# Tuning a minibinder against bacterial shikimate kinase

The surface this binder covers on bacterial shikimate kinase combines a hydrophobic patch between helices, a glycine-rich loop near the N-terminus and a rim of charged side chains, many of them arginines. The 84-residue minibinder lays two helices across it.

Target sequence: MNIVLTGLRGSGKTQLGKNLAKKLKWKFVDSDNKIEKEEKKKIAKIVDLKGWEYFRAKESEVIAKIATLDNTVIATGGGAIIDKDNEIELKKNGKIIYLYRQPKDFIKYIKDDPNRAPLTNQETLEEEIAQLYKERNDRYIKSSNLIFHRTDDFDKDADELIQKLGLEV

Starting binder: MSEEEREEAIRSAEIILEEYKKFLERLIRRLEEVEDQIDEAEKSGDEDKLAELQEEEDALNDLIEMVMMLIEEQEEYLESIKNQ

Structure prediction before any mutation:
Amino acid sequence: MNIVLTGLRGSGKTQLGKNLAKKLKWKFVDSDNKIEKEEKKKIAKIVDLKGWEYFRAKESEVIAKIATLDNTVIATGGGAIIDKDNEIELKKNGKIIYLYRQPKDFIKYIKDDPNRAPLTNQETLEEEIAQLYKERNDRYIKSSNLIFHRTDDFDKDADELIQKLGLEV
Amino acid sequence: MSEEEREEAIRSAEIILEEYKKFLERLIRRLEEVEDQIDEAEKSGDEDKLAELQEEEDALNDLIEMVMMLIEEQEEYLESIKNQ
């Protein structure tokens, strides 16, 4: 079986995923890193040169490949699970674990930039960010087999997750 | 929608997209500053400052990802109205 970690970039997917894989003596794979290695470019450059549609197609190709692995901890890119086909592929041999963290004060970075020129639609940006955060959170919940509440201790979190999944070290 | 309304919608969407891209650039620069400050706090052994900075780093990473998604949605919208 595989363990698939989902959540935003700040959820600790990579650090927890590496710790978890080490404890299980499993492989660790990061889907974004695998895309970058295959394309020999950073994701931002891929999107700049070839567009989002191309990137999402490559992402789905990589997901389909890594979903067939076994005894692997898979960290996904934050947008990967939005595609239902990616969710279906990953669940064929894996459990999807949403790494949940309570929202932090990140909204203040929208309002508290003292060198920022006024935006003509600043309140719209704040509303779009808040709405997108809620939609992303709801999607991660709906796609998950388990919602895991992160702490500040990756080692303890890995032990707790192993226990919750009934896995042996 | 009339041709004039479509042209105005395109101009408005391009303005919004450029504002998102400028904001993303500022967030990335702030993240780089925070990462440098994390390196300094690690060397000095200031654990309270390190924890504070790591929380900021996590928040900035979340926000950067969401702004990148807004840019993706705005580019898709812009392409859709250009092809009408």
């Amino acid at each position: 079986m595989n363990i698939v970690l989902t959540g935003l970039r700040g959820s600790g997917k990579t650090q927890l995923g590496k710790n978890l894989a080490k404890k299980l003596k499993w492989k660790f794979v990061d889907s974004d890193n695998k895309i970058e290695k295959e394309e020999k470019k950073k994701i931002a450059k891929i999107v700049d040169l070839k567009g989002w549609e191309y990137f999402r197609a490559k992402e789905s190709e990589v997901i389909a490949k890594i979903a067939t692995l076994d005894n692997t901890v898979i960290a996904t890119g934050g947008g990967a699970i939005i595609d239902k086909d990616n969710e279906i592929e990953l669940k064929k041999n894996g459990k999807i674990i949403y790494l949940y963290r309570q929202p932090k004060d990140f909204i203040k970075y929208i309002k508290d930039d003292p060198n920022r020129a006024p935006l003509t639609n600043q309140e719209t940006l704040e509303e779009e960010i808040a709405q997108l955060y809620k939609e992303r959170n709801d999607r991660y919940i709906k796609s998950s087999n388990l919602i895991f509440h992160r702490t500040d201790d990756f080692d303890k979190d890995a032990d707790e997750l192993i226990q919750k999944l009934g896995l042996e070290v | 929608m009339s041709e004039e309304e479509r042209e105005e919608a395109i101009r408005s969407a391009e303005i919004i997209l450029e504002e998102y891209k400028k904001f993303l650039e500022r967030l990335i620069r702030r993240l780089e500053e925070v990462e440098d400050q994390i390196d300094e706090a690690e060397k000095s052994g200031d654990e309270d400052k390190l924890a504070e900075l790591q929380e900021e780093e996590d928040a900035l990473n979340d926000l950067i990802e969401m702004v990148m998604m807004l840019i993706e949605e705005q580019e898709e919208y812009l392409e859709s109205i250009k092809n009408q």

All structures here are predictions, and the binding outcomes are computed from them rather than measured. Each step is compared with the reference, meaning the best design so far. Changed residues are always the binder's, and the residues they touch are the target's.

## 1. E19R and R26Y

Both changes are in the first helix, where E19 rests against target L119 and R26 forms a salt bridge with D113 while lying near the like-charged R116.

Together they are expected to hurt. R19 only grazes P118, Y26 lies against I110 and D113, and binder Y20 loses target L125. Losing the salt bridge or loosening the helix could be responsible, but the two changes cannot be separated.

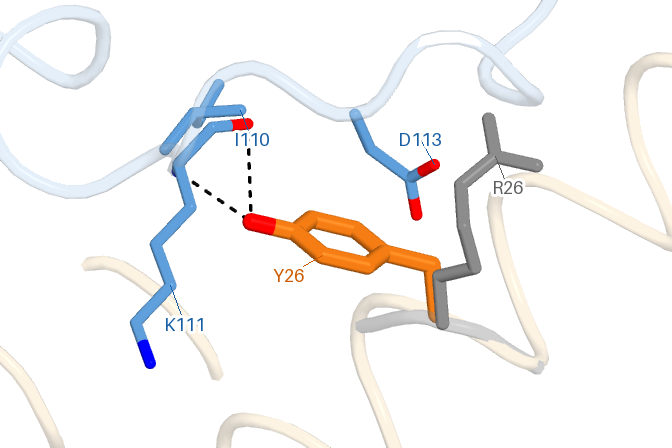
R26Y near target I110, K111 and D113, with the old binder laid onto the new pose; the old side chain is gray, the new one orange and target residues blue. The close-ups each come from a single predicted structure, whose polar contacts are dashed; a bond that most other predictions lack is treated as absent in the text.

## 2. F23V and E65I

F23 sits against target I110 and L125. On the second helix, E65 hydrogen-bonds to the backbone of R9 and G78 and pairs with R136.

This combination is predicted to be strongly deleterious, and the model cannot place the binder with confidence. Isoleucine can make none of the glutamate's polar bonds, a plausible cause, although the smaller valine may contribute.

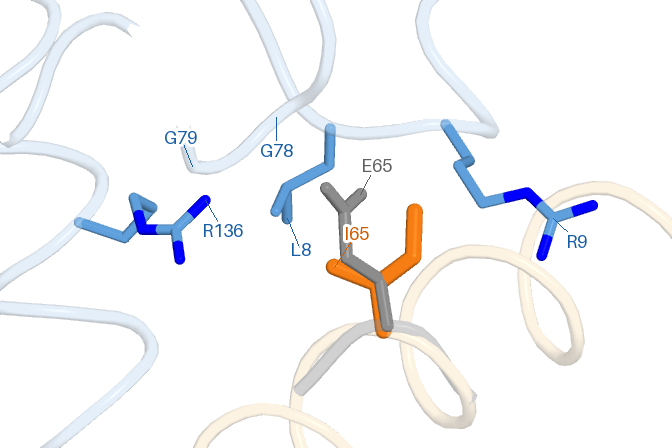
E65I laid onto the earlier pose, with target L8, R9, G78, G79 and R136.

## 3. D58E

D58, on the second helix, forms a salt bridge with target R101.

Lengthening it is predicted to be beneficial, and D58E enters the reference. E58 pairs with R150 as well as R101, probably because the extra methylene extends its reach. Binder E19 also gains hydrogen bonds to target T120.

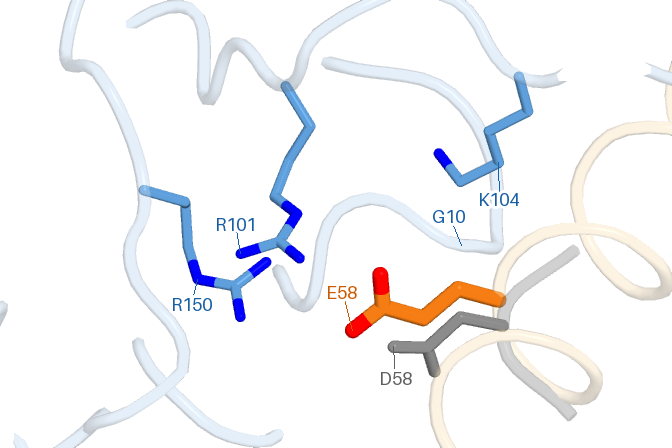
D58E with target G10, R101, K104 and R150.

## 4. N61D and E72R

In the reference, N61 hydrogen-bonds to target R9, while E72 lies against W52 and pairs with R56.

The pair is expected to hurt badly. D61 still touches R9 but loses the hydrogen bond, and R72 puts a positive charge beside R56. Turning attraction into repulsion is the likelier culprit, though neither change is tested alone.

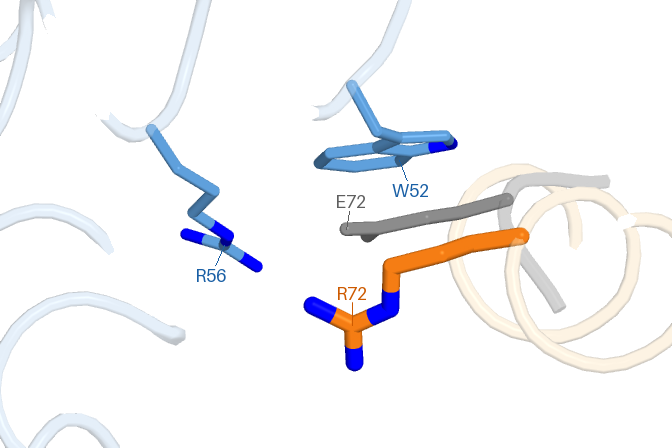
E72R with target W52 and R56.

## 5. E56G and L63A

Binder E56 leans on target Y109, and L63 nestles among F106, Y109 and I129.

Trimming both is predicted to be deleterious. G56 hardly reaches Y109, and A63 trades the leucine's partners for I110. Alanine probably underfills the hydrophobic patch, and glycine may also destabilize the helix.

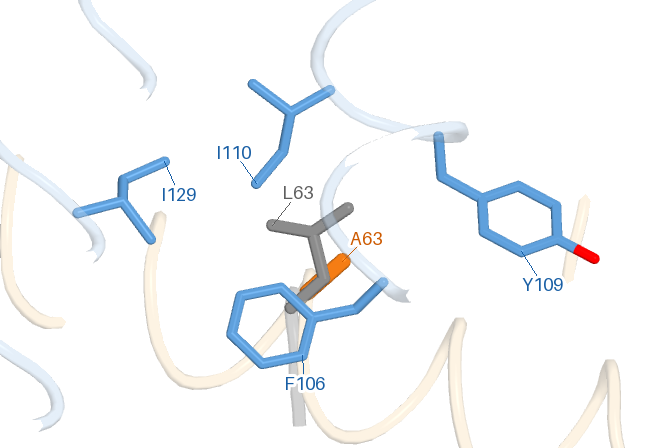
L63A with target F106, Y109, I110 and I129.

## 6. A59D

The methyl group of A59 touches target K104 and Y109.

An aspartate here is predicted to be neutral, so the reference stands. D59 pairs with R101 and hydrogen-bonds to the backbone of K104 and D105. However, binder E19 loses its hold on L119 and its hydrogen bonds to T120, which may cancel the gain.

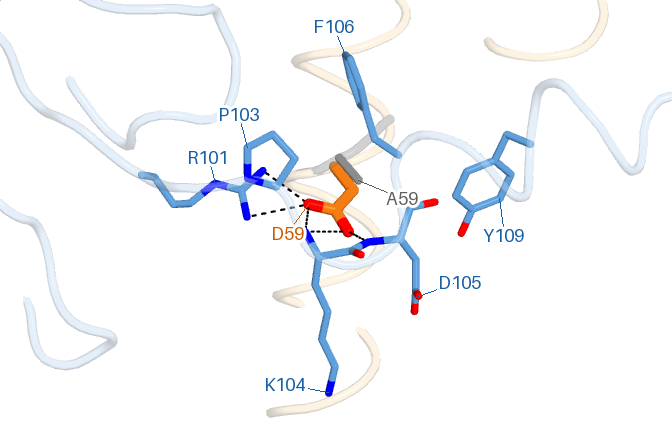
A59D with target R101, P103, K104, D105, F106 and Y109.

## 7. R26L, E58D, A59L and D62N

R26 pairs with target D113, and E58 with R101 and R150. A59 touches K104 and Y109, while D62 binds K104 and the backbone of G10.

The set is expected to hurt. L26 merely brushes R116 and A117, D58 rests on G10, L59 meets F106 and Y109, and N62 bonds to the backbone of R9. The salt bridges at these positions are gone, and the added greasy contact apparently cannot compensate.

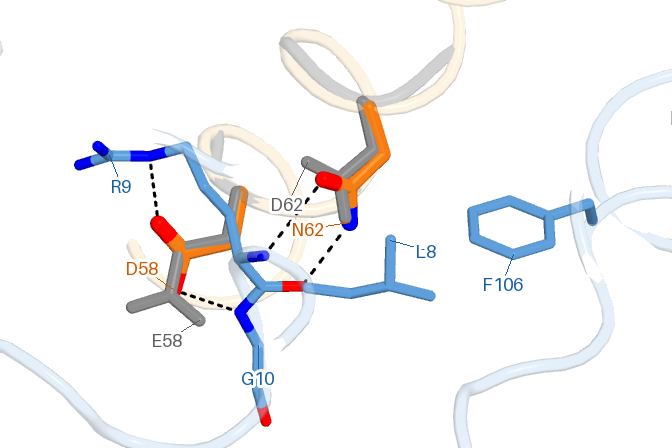
D62N and E58D with target L8, R9, G10 and F106, the old binder laid onto the new pose.

## 8. E65L

E65 hydrogen-bonds to the target backbone at R9, G78 and G79 and forms a salt bridge with R136.

On its own, leucine is predicted to be deleterious. The binder shifts, L65 ends up against I43, A44 and W52, and binder N61 loses its hydrogen bond to R9. Taken with step 2, this suggests that a carboxylate here holds the binder against the target's loops.

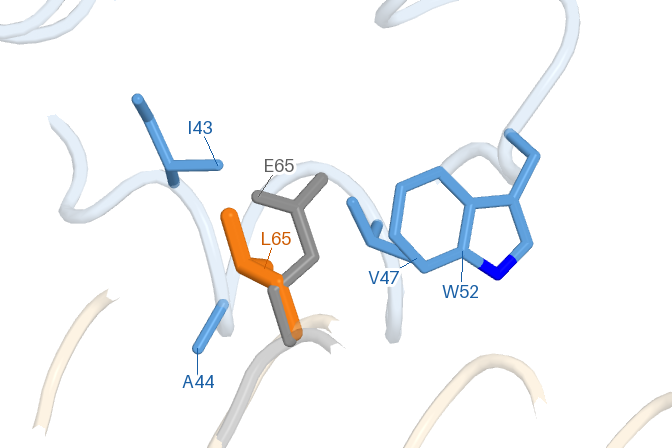
E65L with target I43, A44, V47 and W52, the old binder laid onto the new pose.

## 9. F23T

The ring of F23 contacts target I110 and L125.

The predicted effect of threonine is neutral, and F23 stays. T23 keeps L125 but loses I110, while binder R26 gains a hydrogen bond to the backbone of Y109. The ring seems dispensable here, which points toward E65I as the larger problem in step 2.

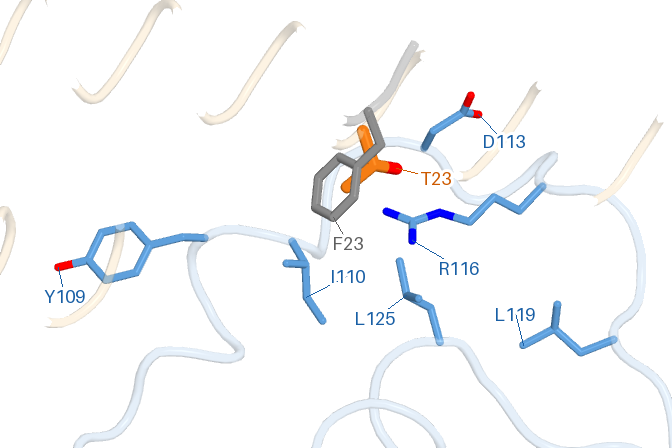
F23T with target Y109, I110, D113, R116, L119 and L125.

## 10. R26Y and A51R

R26 has its salt bridge to target D113, whereas A51, on the second helix, makes no consistent contact.

These changes are expected to help, and both are carried forward. Y26 hydrogen-bonds to D113 and lies against R116, which binder F23 now touches too. Tyrosine may suit this spot because it can bond to the acid without repelling the arginine. R51 finds no regular partner, but an indirect contribution remains possible.

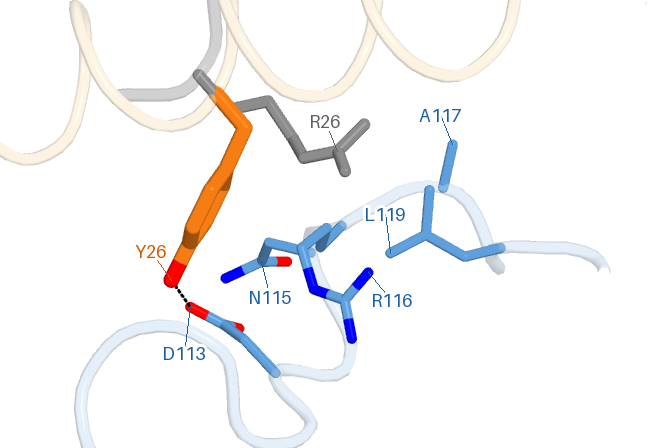
R26Y with target D113, N115, R116, A117 and L119.

## 11. E76Y

E76, late in the second helix, has no lasting contact with the target.

The swap is predicted to be neutral and is not kept. Y76 finds no steady partner either, so the position probably lies outside the interface.

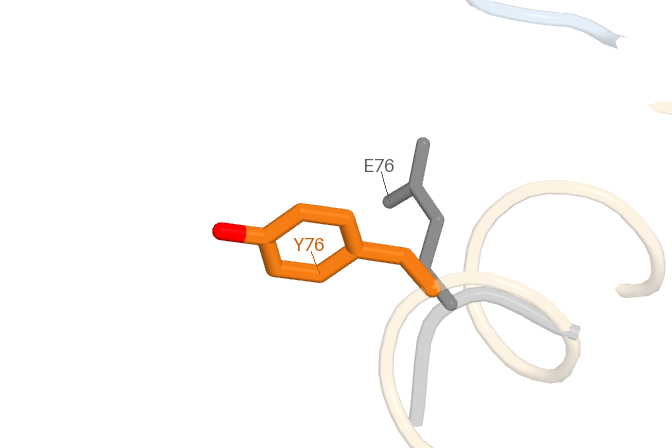
E76Y, with no target residue close enough to be drawn.

## 12. F23Y and E58A

F23 now touches target I110, R116 and L125, and E58 bridges R101 and R150.

Changing both is expected to hurt. Y23 retains R116 and L125 but loses I110, and A58 only skims G10. Since position 23 tolerates threonine, the missing salt bridges are the more likely explanation.

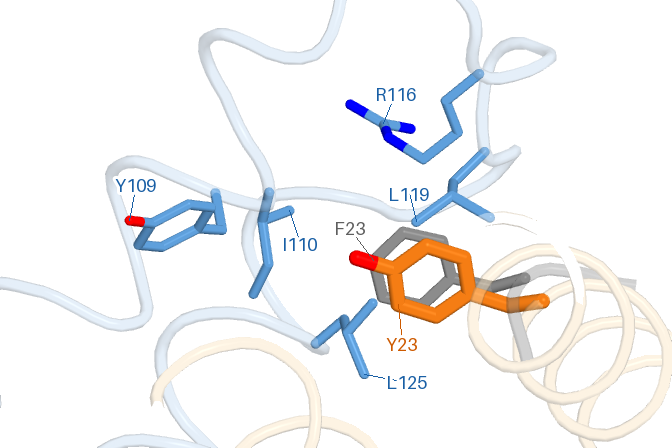
F23Y with target Y109, I110, R116, L119 and L125.

## 13. E19R, A59D, E65D and E75T

E19 touches target L119 and hydrogen-bonds to T120, and A59 sits against K104, F106 and Y109. E65 binds R136 and the backbone of R9 and G78, while E75 scarcely reaches W52.

As a group they are predicted to be beneficial, and all four join the reference. R19 lies against R116, and T75 against W52. D59 again binds R101 and the backbone of K104 and D105. D65 gives up R136 and G78 but keeps the bond to R9, perhaps the part that matters most.

No single change can take the credit. A59D alone is predicted to be neutral, and E19R and R26Y, now both present, are the pair expected to hurt in step 1, so context appears to matter.

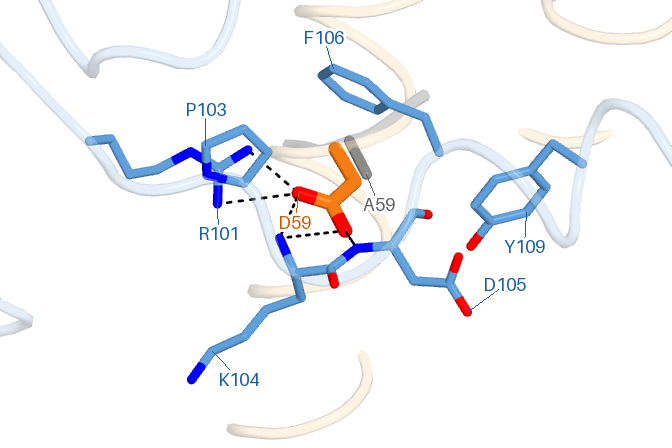
A59D with target R101, P103, K104, D105, F106 and Y109.

## 14. R30F

R30, on the first helix, lies against target Y109.

Phenylalanine is expected to hurt, so the arginine remains. F30 also touches Y109, and binder E55 gains a salt bridge to target K104. The contacts do not explain this result.

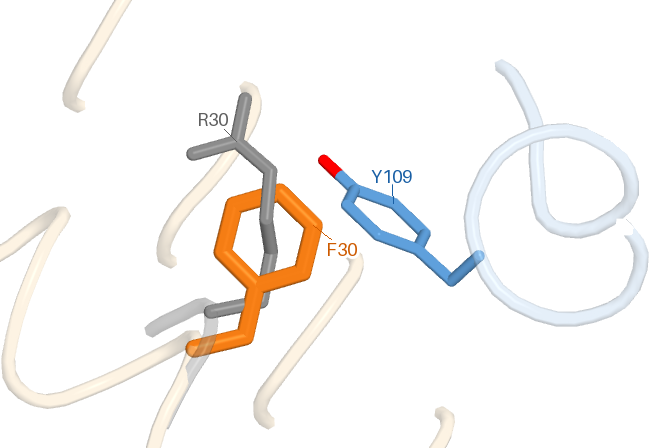
R30F with target Y109.

## 15. E56D

Binder E56 now pairs with target K108.

Shortening it is predicted to be neutral, leaving the reference unchanged. D56 keeps K108, adds K104 and hydrogen-bonds to Y109. Either acid seems adequate beside these flexible lysines, and extra contacts need not improve a prediction.

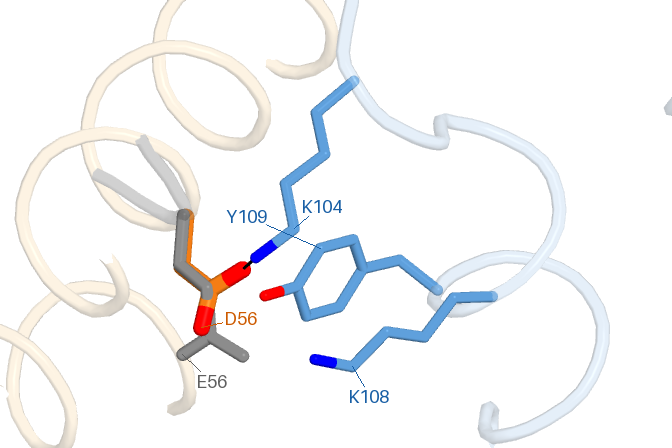
E56D with target K104, K108 and Y109.

## 16. E58D

E58 forms salt bridges with target R101 and R150, plus a backbone hydrogen bond with R101.

Going back to aspartate is predicted to be neutral, and E58 is retained. D58 keeps R150 and the backbone bond but loses the R101 salt bridge. Length may matter less than in step 3 because binder D59 now also pairs with R101.

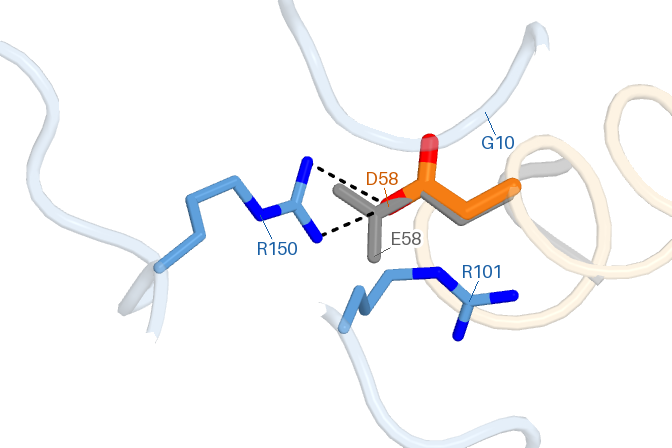
E58D with target G10, R101 and R150.

## 17. M66I and M69G

M66 sits among target L8, F106, I129, L132 and Y133, and M69 lies against G78 and R136.

The two changes are expected to help and are kept. I66 holds most of that pocket, trading F106 for R136, while G69 barely meets L132 and R136. On the first helix, R19 gains a hydrogen bond to the backbone of target N121, and Y20 reaches target E128. Removing bulk may let the binder settle better, though the separate contributions are unknown.

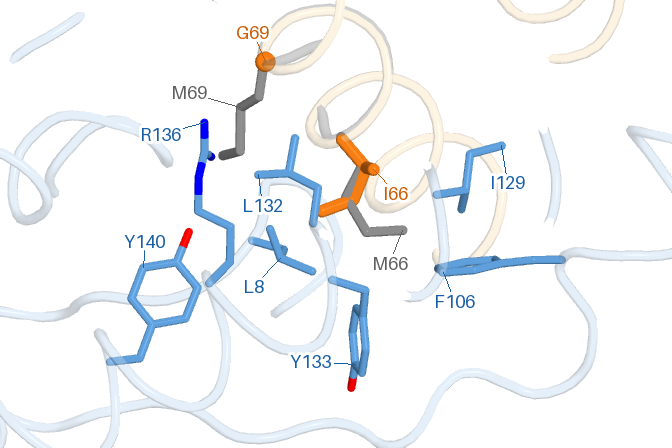
M66I and M69G with target L8, F106, I129, L132, Y133, R136 and Y140.

## What this target wants from a binder

The design from step 17 is the best overall, with a confidently modelled interface and far better predicted binding than the start. It carries E19R, R26Y, A51R, D58E, A59D, E65D, M66I, M69G and E75T.

Final binder: MSEEEREEAIRSAEIILERYKKFLEYLIRRLEEVEDQIDEAEKSGDEDKLRELQEEEEDLNDLIDIVMGLIEEQTEYLESIKNQ

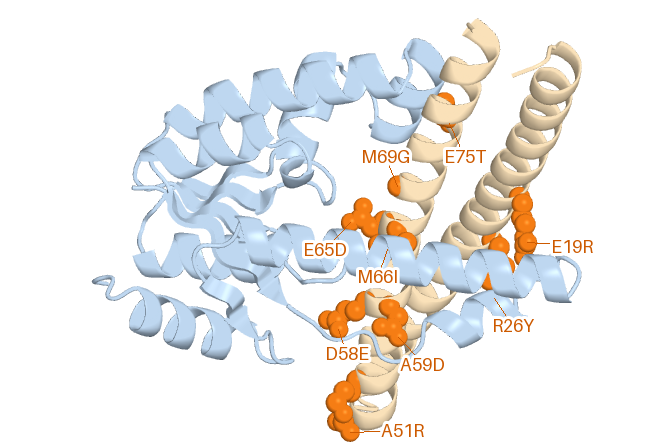
The final complex, with the target pale blue, the binder pale orange and side chains that differ from the start as orange spheres.

The predictions favor a second helix with a hydrophobic core and acids around it. Binder L63, I66 and L70 cover the patch formed by target F106, I129, L132 and Y133. Binder acids at 58, 59 and 62 gather around target R101, with 58 also reaching R150. A carboxylate at binder position 65 holds the backbone of target R9, and binder E72 pairs with target R56.

On the first helix, the favored design has tyrosine at 26 beside target D113 and arginine at 30 against target Y109. Binder positions 23 and 76 look more forgiving, and 69 can do without a side chain when paired with I66.

The predictions argue most directly against a hydrophobic residue at 65 and phenylalanine at 30. On evidence from combined changes, they also disfavor a positive charge at 72, removing the acid at 58, and shrinking L63 together with E56.